Biochemist: The target is a Nudix hydrolase domain-containing protein from bacteria. The site combines a strand whose backbone can take hydrogen-bond partners with greasy side chains and nearby charges. How does a minibinder of 63 residues satisfy the polar groups while covering the greasy ones?

The target sequence is: MRHRVCAALIEEEQILMVELHTPSRTFWTLPGGGVENGETKEQAVVREVLEETHLHVTIERQLYEISINKGTETCFLVQRVANSAAPRLGIDPELPFDQQELRAVRFRPLKDLQDDPQIARLFTLL

The starting binder is: GEIDFSFKAQGRTFTFEDLVRQVARERGLSPDEVARAFRRAVASGSESYKSVLFRAVLRLLAQ

Co-folded model of the target and the binder:
């Protein structure tokens, strides 16, 4: 059973996203990742946002939870700690640059994302 | 069922059965026809049925 989390950080009608590079494709997604042993879903999403974007966030509320077969994904609405610096791409120092999965971090306008299935499911919930 | 799906938001939970009924309404099909189509898609290894389920969730949330 795999549990993963992701974060919706929305400011000025834009949502924070990261660009992932995998062997099969490169795509934009919400910051997030797997829940580790010994942490809650809330702890996992805060940790993943910090690791991937260098932003400290607090959780406002859960937006949704999807279960498909043996996997779950829980999405949280989060807020940046006041006066935080701009997001910076998280780098795994143990990997060479060409093996880093994260390639970019950016706030992206929600109006440009209406056809993105990951983002479309949020519009009713915000 | 053979598809273990749920979606929880805003204090509501939508199951596979709920989504089958919504898709059936949208397409003018019986729920049995829709469920059979999903079962065939799963048996064939297709993942495309998931996008149909997610769209149905959006429609139910908007109601």
């Amino acid at each position: 059973m795999r549990h993963r989390v992701c974060a919706a950080l929305i400011e000025e009608e834009q949502i924070l996203m990261v660009e992932l590079h995998t062997p099969s494709r490169t795509f934009w997604t919400l910051p997030g990742g797997g829940v580790e042993n010994g942490e809650t879903k809330e702890q996992a999403v805060v940790r993943e946002v910090l690791e991937e974007t260098h932003l400290h966030v607090t959780i406002e509320r859960q937006l949704y939870e999807i279960s498909i077969n043996k996997g779950t994904e829980t999405c949280f609405l989060v807020q940046r700690v006041a006066n935080s610096a701009a997001p910076r791409l998280g780098i795994d120092p143990e990997l060479p640059f060409d093996q880093q999965e994260l390639r970019a971090v950016r706030f992206r306008p929600l109006k440009d994302l209406q056809d993105d299935p990951q983002i479309a499911r949020l519009f009713t919930l915000l | 069922g053979e598809i273990d799906f749920s979606f929880k938001a805003q204090g509501r939970t939508f199951t596979f059965e709920d989504l089958v009924r919504q898709v059936a309404r949208e397409r003018g099909l019986s729920p049995d026809e829709v469920a059979r189509a999903f079962r065939r898609a799963v048996a064939s290894g297709s993942e495309s049925y998931k996008s149909v389920l997610f769209r149905a969730v959006l429609r139910l949330l908007a109601q």

Structural biologist: The structures are computed, as is every verdict on whether a change helps, hurts or leaves binding alone; nothing is measured. At the start, binder Asp4, Ser6 and Lys8 make backbone hydrogen bonds with target Asn69, Ser67 and Glu65, pairing strand with strand. Binder Phe5, Phe7 and Ala9, together with the third helix, cover a surface that includes target Tyr64, Ile66, Ile68 and Leu125. Each mutant is compared with the best design so far, which I call the reference.

Biochemist: What does K8T do, in the binder's pairing strand?

Structural biologist: It scores level with the reference, so Lys8 stays. Threonine keeps the hydrogen bond to target Glu65, as one might expect for a bond between backbones. Binder Leu58 loses its contacts with target Ala120 and Arg121, at no evident net cost.

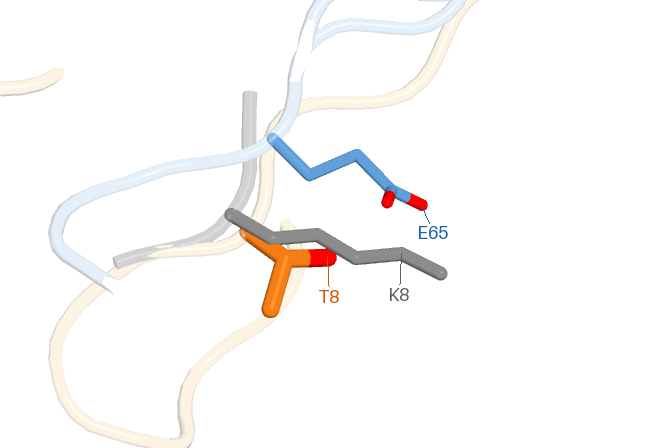
K8T beside target Glu65, with the old side chain in gray, the new one in orange and target residues in blue. The close-ups each come from a single predicted structure, whose polar contacts are dashed; the text counts only contacts that most of the models share.

Biochemist: And F7S in that strand, together with K50M in the third helix?

Structural biologist: The pair is predicted to impair binding and is dropped. In the reference, binder Phe7 rests on target Tyr64 and Ile66, and binder Lys50 lies against target Ile68. The mutant cannot be placed reliably, so its contacts are unknown. Trading a large ring for a small hydroxyl plausibly uncovers hydrophobic surface, but the two changes are not separated here.

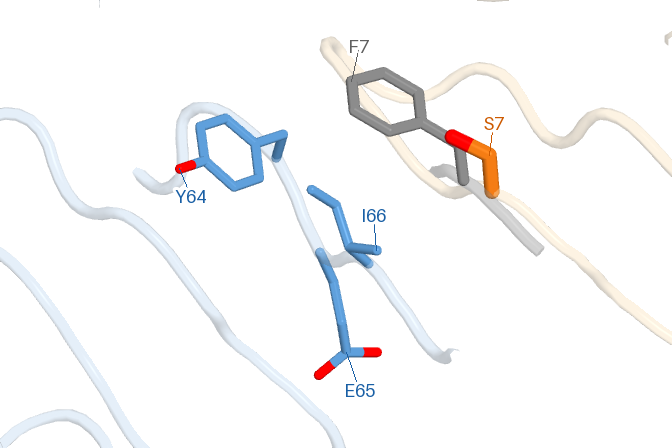
F7S, with the mutant laid onto the earlier design's pose, near target Tyr64, Glu65 and Ile66.

Biochemist: What about introducing two aspartates, V42D in the second helix and R55D in the third?

Structural biologist: This mutant scores above the reference and replaces it. Neither old side chain has a lasting target contact. Now binder Asp42 hydrogen-bonds to target Asn69, and binder Asp55 grazes target Arg121. A carboxylate should suit that arginine better than another positive charge, though either change could be responsible. The gain comes despite binder Ala9 losing target Leu125 and binder Leu58 losing target Ala120.

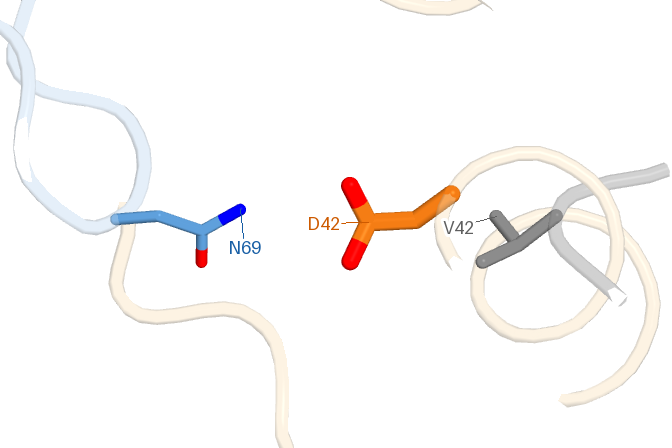
V42D shown with target Asn69.

Biochemist: How does another aspartate fare, S46D, in the loop before the third helix?

Structural biologist: Predicted binding is essentially unchanged, and the reference stands. Neither serine nor aspartate steadily reaches the target from there, so the added charge has no apparent partner.

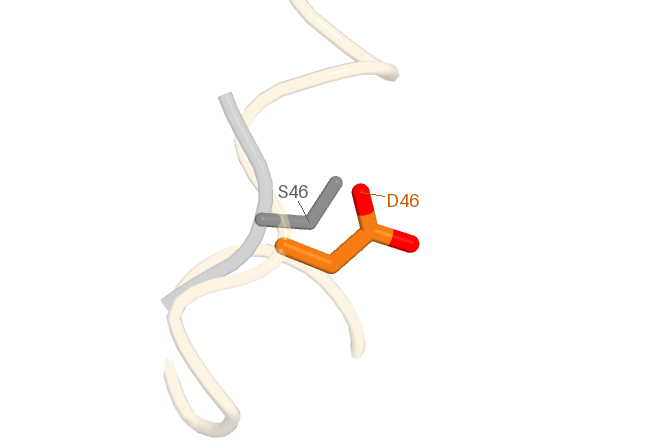
S46D, with the old binder laid onto the new pose and no target residue near enough to draw.

Biochemist: Suppose a side chain in the third helix shrinks, with V57A.

Structural biologist: That is predicted to strengthen binding greatly, and it is carried forward. Neither residue makes a persistent target contact. Elsewhere, binder Leu58 gains packing against target Leu125, while binder Asp42 loses its hydrogen bond to target Asn69. Alanine favors helices more than valine does and might let this one settle differently, but the contacts alone do not explain so large an effect.

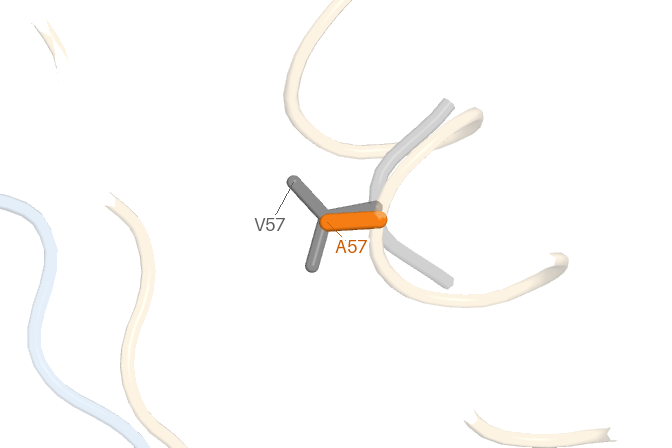
V57A, with no target residue close enough to be drawn.

Biochemist: What happens with a charge reversal in the second helix, R39E?

Structural biologist: It makes no appreciable difference to predicted binding and is not kept. Neither side chain holds on to the target, which probably explains why either charge is tolerated.

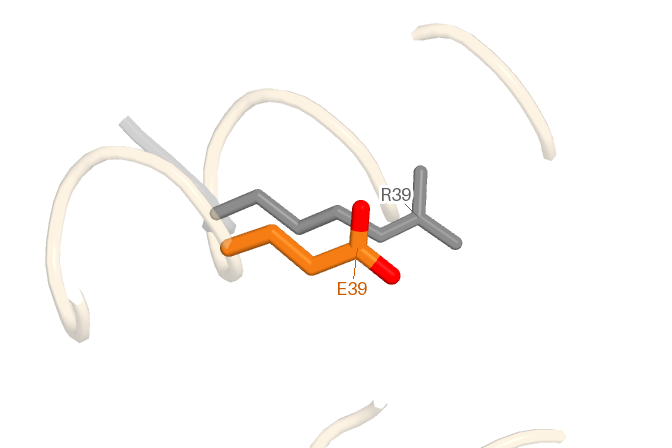
R39E, with no target residue within drawing distance.

Biochemist: Take Q10L, in the loop after the pairing strand, along with D55E.

Structural biologist: Together they are predicted to weaken binding, so neither is adopted. Binder Gln10 only brushes target Thr124 and Leu125, whereas leucine settles against Leu125. However, binder Asp55 forms a salt bridge with target Arg121 in the current reference, and Glu55 has no stable contact. A hydrogen bond from binder Ser51 to that arginine also disappears. I infer that the carboxylate's reach matters as well as its charge, although the leucine may share the blame.

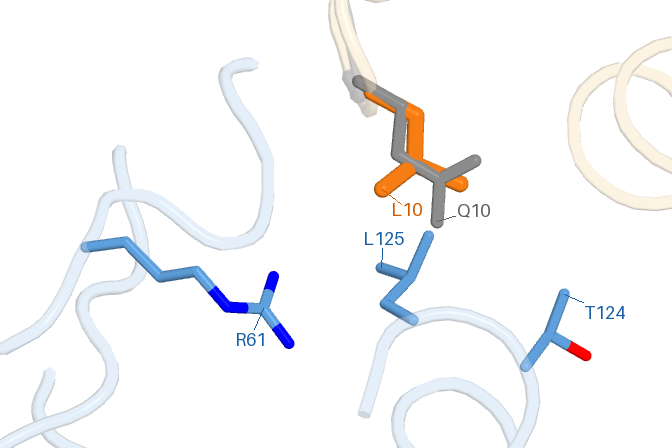
Q10L with target Arg61, Thr124 and Leu125.

Biochemist: And L53M, exchanging one hydrophobic residue for another in the third helix?

Structural biologist: It is predicted to improve binding and becomes the reference. Binder Leu53 has no regular target partner, but Met53 reaches target Ile68. Its unbranched, flexible chain may extend to a greasy surface that leucine misses. The hydrogen bond from binder Asp42 to target Asn69 also returns.

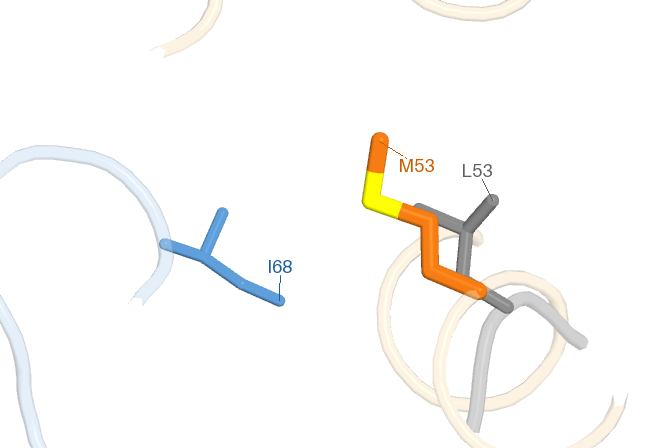
L53M next to target Ile68.

Biochemist: Back on the pairing strand, what comes of S6E with K8S?

Structural biologist: That mutant scores far below the reference and is set aside. Both positions keep their backbone hydrogen bonds, to target Ser67 and Glu65 respectively, while binder Asp42 loses its bond to target Asn69. That hardly explains the size of the drop, since V57A loses the same bond and fares well. Intact strand pairing evidently does not guarantee a good prediction.

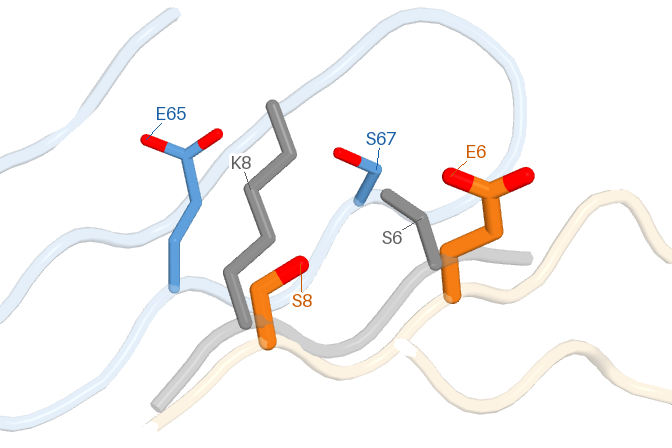
K8S and S6E opposite target Glu65 and Ser67.

Biochemist: What if S6Q and A9I in the strand accompany F54Y in the third helix?

Structural biologist: They are predicted to impair binding severely, and the reference holds. There, binder Ser6 pairs with target Ser67, binder Ala9 touches target Tyr64, and binder Phe54 nestles among target Tyr64, Ile66 and Arg121. No trustworthy arrangement emerges for the mutant. A bulkier isoleucine and an added hydroxyl could crowd the area around target Tyr64, but this comparison cannot single out one change.

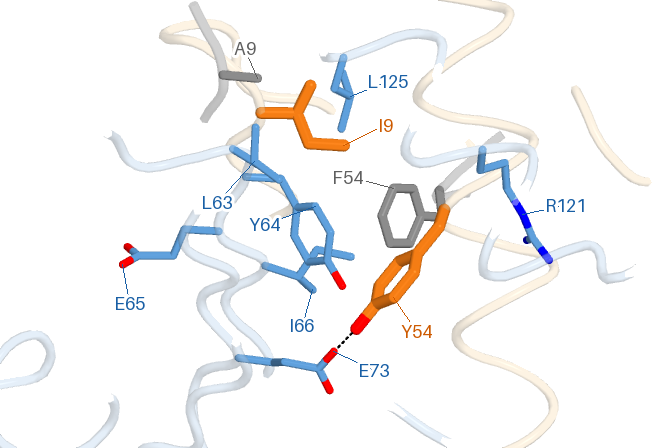
F54Y and A9I amid target residues including Tyr64, Ile66, Arg121 and Leu125.

Biochemist: How about G1Q at the binder's tip, K8R in the strand and R39E again?

Structural biologist: The combination scores about the same as the reference and is not carried forward. Binder positions 1 and 39 lack steady contacts before and after. Binder Arg8 keeps the backbone bond to target Glu65 and adds packing and a salt bridge with it, but also comes close to target Lys41. Attraction and repulsion may roughly cancel.

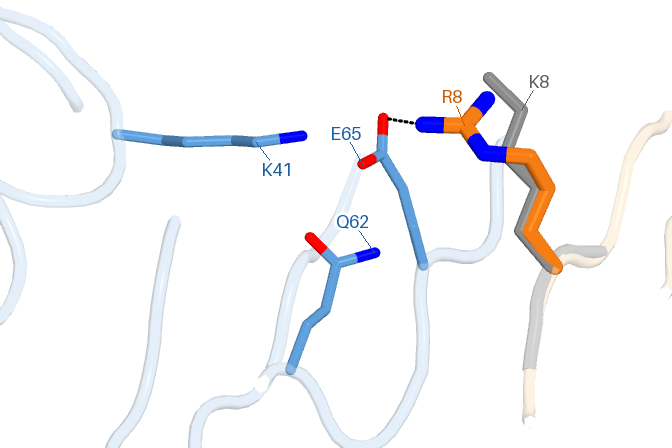
K8R with target Lys41, Gln62 and Glu65.

Biochemist: What does F5D do on its own, near the start of the strand?

Structural biologist: It is predicted to weaken binding sharply, so Phe5 remains. The ring covers target Ile66 and Ile68. Aspartate touches target Ser67 and Ile68 and hydrogen-bonds to the backbone of target Asn69, but abandons Ile66. Binder Asp4 also loses its hydrogen bonds to that asparagine, although binder Asp42 gains packing there. The new contacts seem poor compensation for lost hydrophobic cover and loosened pairing.

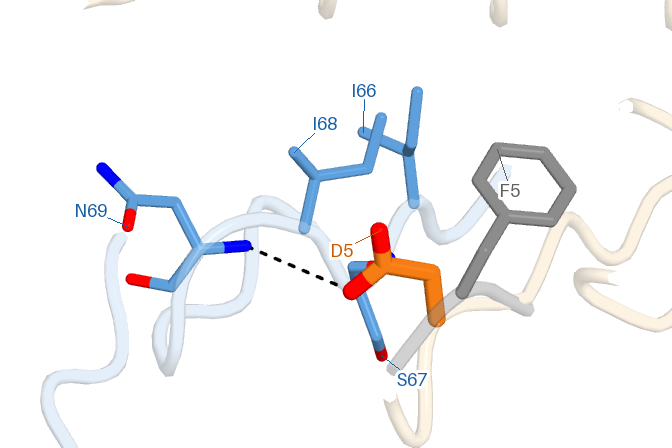
F5D alongside target Ile66, Ser67, Ile68 and Asn69.

Biochemist: And S6Q by itself?

Structural biologist: It scores below the reference, and serine is retained. The backbone bond to target Ser67 survives, so the contacts offer no explanation. Every mutant with a longer side chain at binder position 6 loses ground, suggesting a preference for a small one, though only this mutant isolates the position.

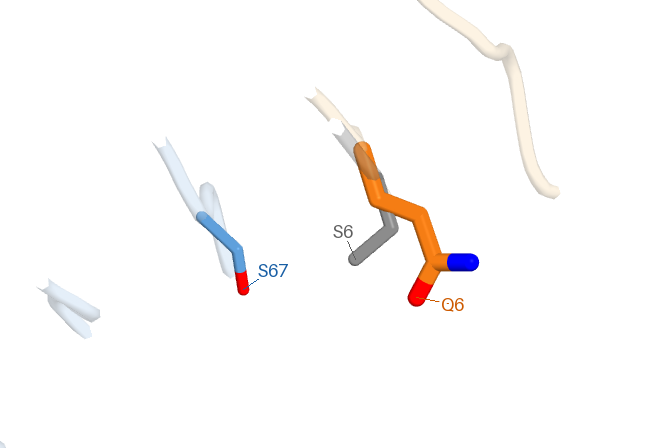
S6Q across from target Ser67.

Biochemist: F7I keeps that strand position hydrophobic but alters its shape. How does it compare?

Structural biologist: It falls far below the reference and is discarded. Binder Phe7 lies on target Tyr64 and Ile66, while isoleucine merely skims target Glu65 and Ile66. The effects spread: binder Ala9, Asp42 and Asp55 lose their respective interactions with target Tyr64, Asn69 and Arg121. Binder Phe54 and Leu58 pick up target Leu125 and Thr124, respectively. The ring's reach and flat face probably help seat the whole binder, which also fits the mutant containing F7S.

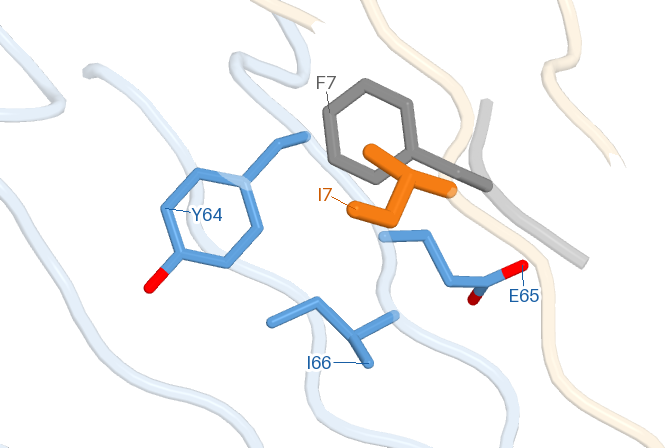
F7I with target Tyr64, Glu65 and Ile66.

Biochemist: What about I3H in the opening loop, with F54W and L58Y in the third helix?

Structural biologist: This set is predicted to impair binding greatly, and none of it is kept. In the reference, binder Ile3 lightly touches target Ile68 and Asn69, binder Phe54 fits against target Tyr64, Ile66 and Arg121, and binder Leu58 meets target Arg121 and Leu125. The mutant's placement is too uncertain to read. Larger rings may overfill the interface, but their effects cannot be separated from each other or from the histidine's.

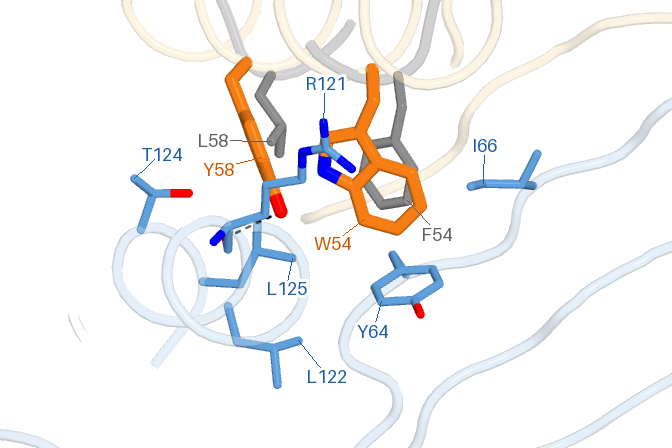
F54W and L58Y with target Tyr64, Ile66, Arg121, Leu122, Thr124 and Leu125.

Biochemist: Consider L19V in the first helix, S46D again, and S51D in the third helix.

Structural biologist: These are predicted to improve binding, and all three enter the reference. Binder positions 19 and 46 have no sustained target contact either way. Binder Ser51 is only in glancing contact with target Arg121, whereas Asp51 forms a salt bridge with it. That is the likeliest cause, especially as S46D alone is neutral in an earlier reference, but S51D is never tested separately.

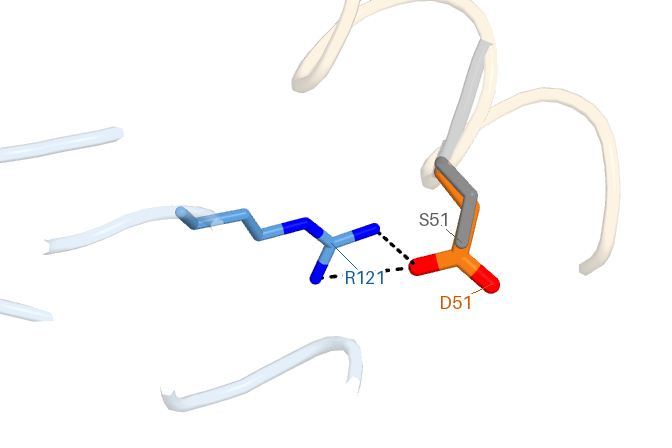
S51D beside target Arg121.

Biochemist: Which design is best overall?

Structural biologist: That latest reference, which carries L19V, V42D, S46D, S51D, L53M, R55D and V57A. It scores far above the start, and its interface is predicted with confidence.

Its sequence is: GEIDFSFKAQGRTFTFEDVVRQVARERGLSPDEVARAFRRADASGDESYKDVMFDAALRLLAQ

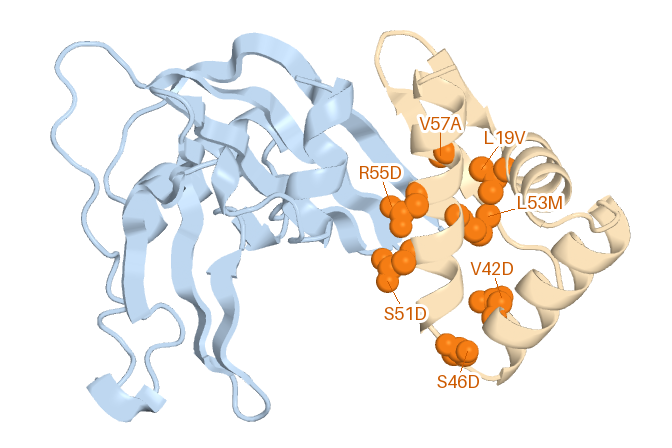
The whole final complex, with the target in pale blue, the binder in pale orange and side chains that differ from the start as orange spheres.

Biochemist: So what does this target want from a binder?

Structural biologist: The predictions favor a strand that pairs through binder positions 4, 6 and 8 with target Asn69, Ser67 and Glu65, preferably with serine at 6. Phenylalanines at binder positions 5, 7 and 54 cover target Tyr64, Ile66 and Ile68 between them, assisted by binder Ala9, Tyr49 and Lys50. Binder Leu58 extends the packing to target Arg121 and Leu125.

Around that core, they favor short carboxylates with specific partners: binder Asp51 and Asp55 for target Arg121, and binder Asp42 for target Asn69. Alanine at binder position 57 and methionine at 53 each help, although neither is among the final model's steady contacts.

They argue most directly against giving up the rings of binder Phe5 and Phe7 or lengthening Ser6. Enlarging binder positions 9, 54, 55 or 58 also looks risky, though that evidence comes from combined changes. Altering a charge that has no target partner brings no predicted gain on its own.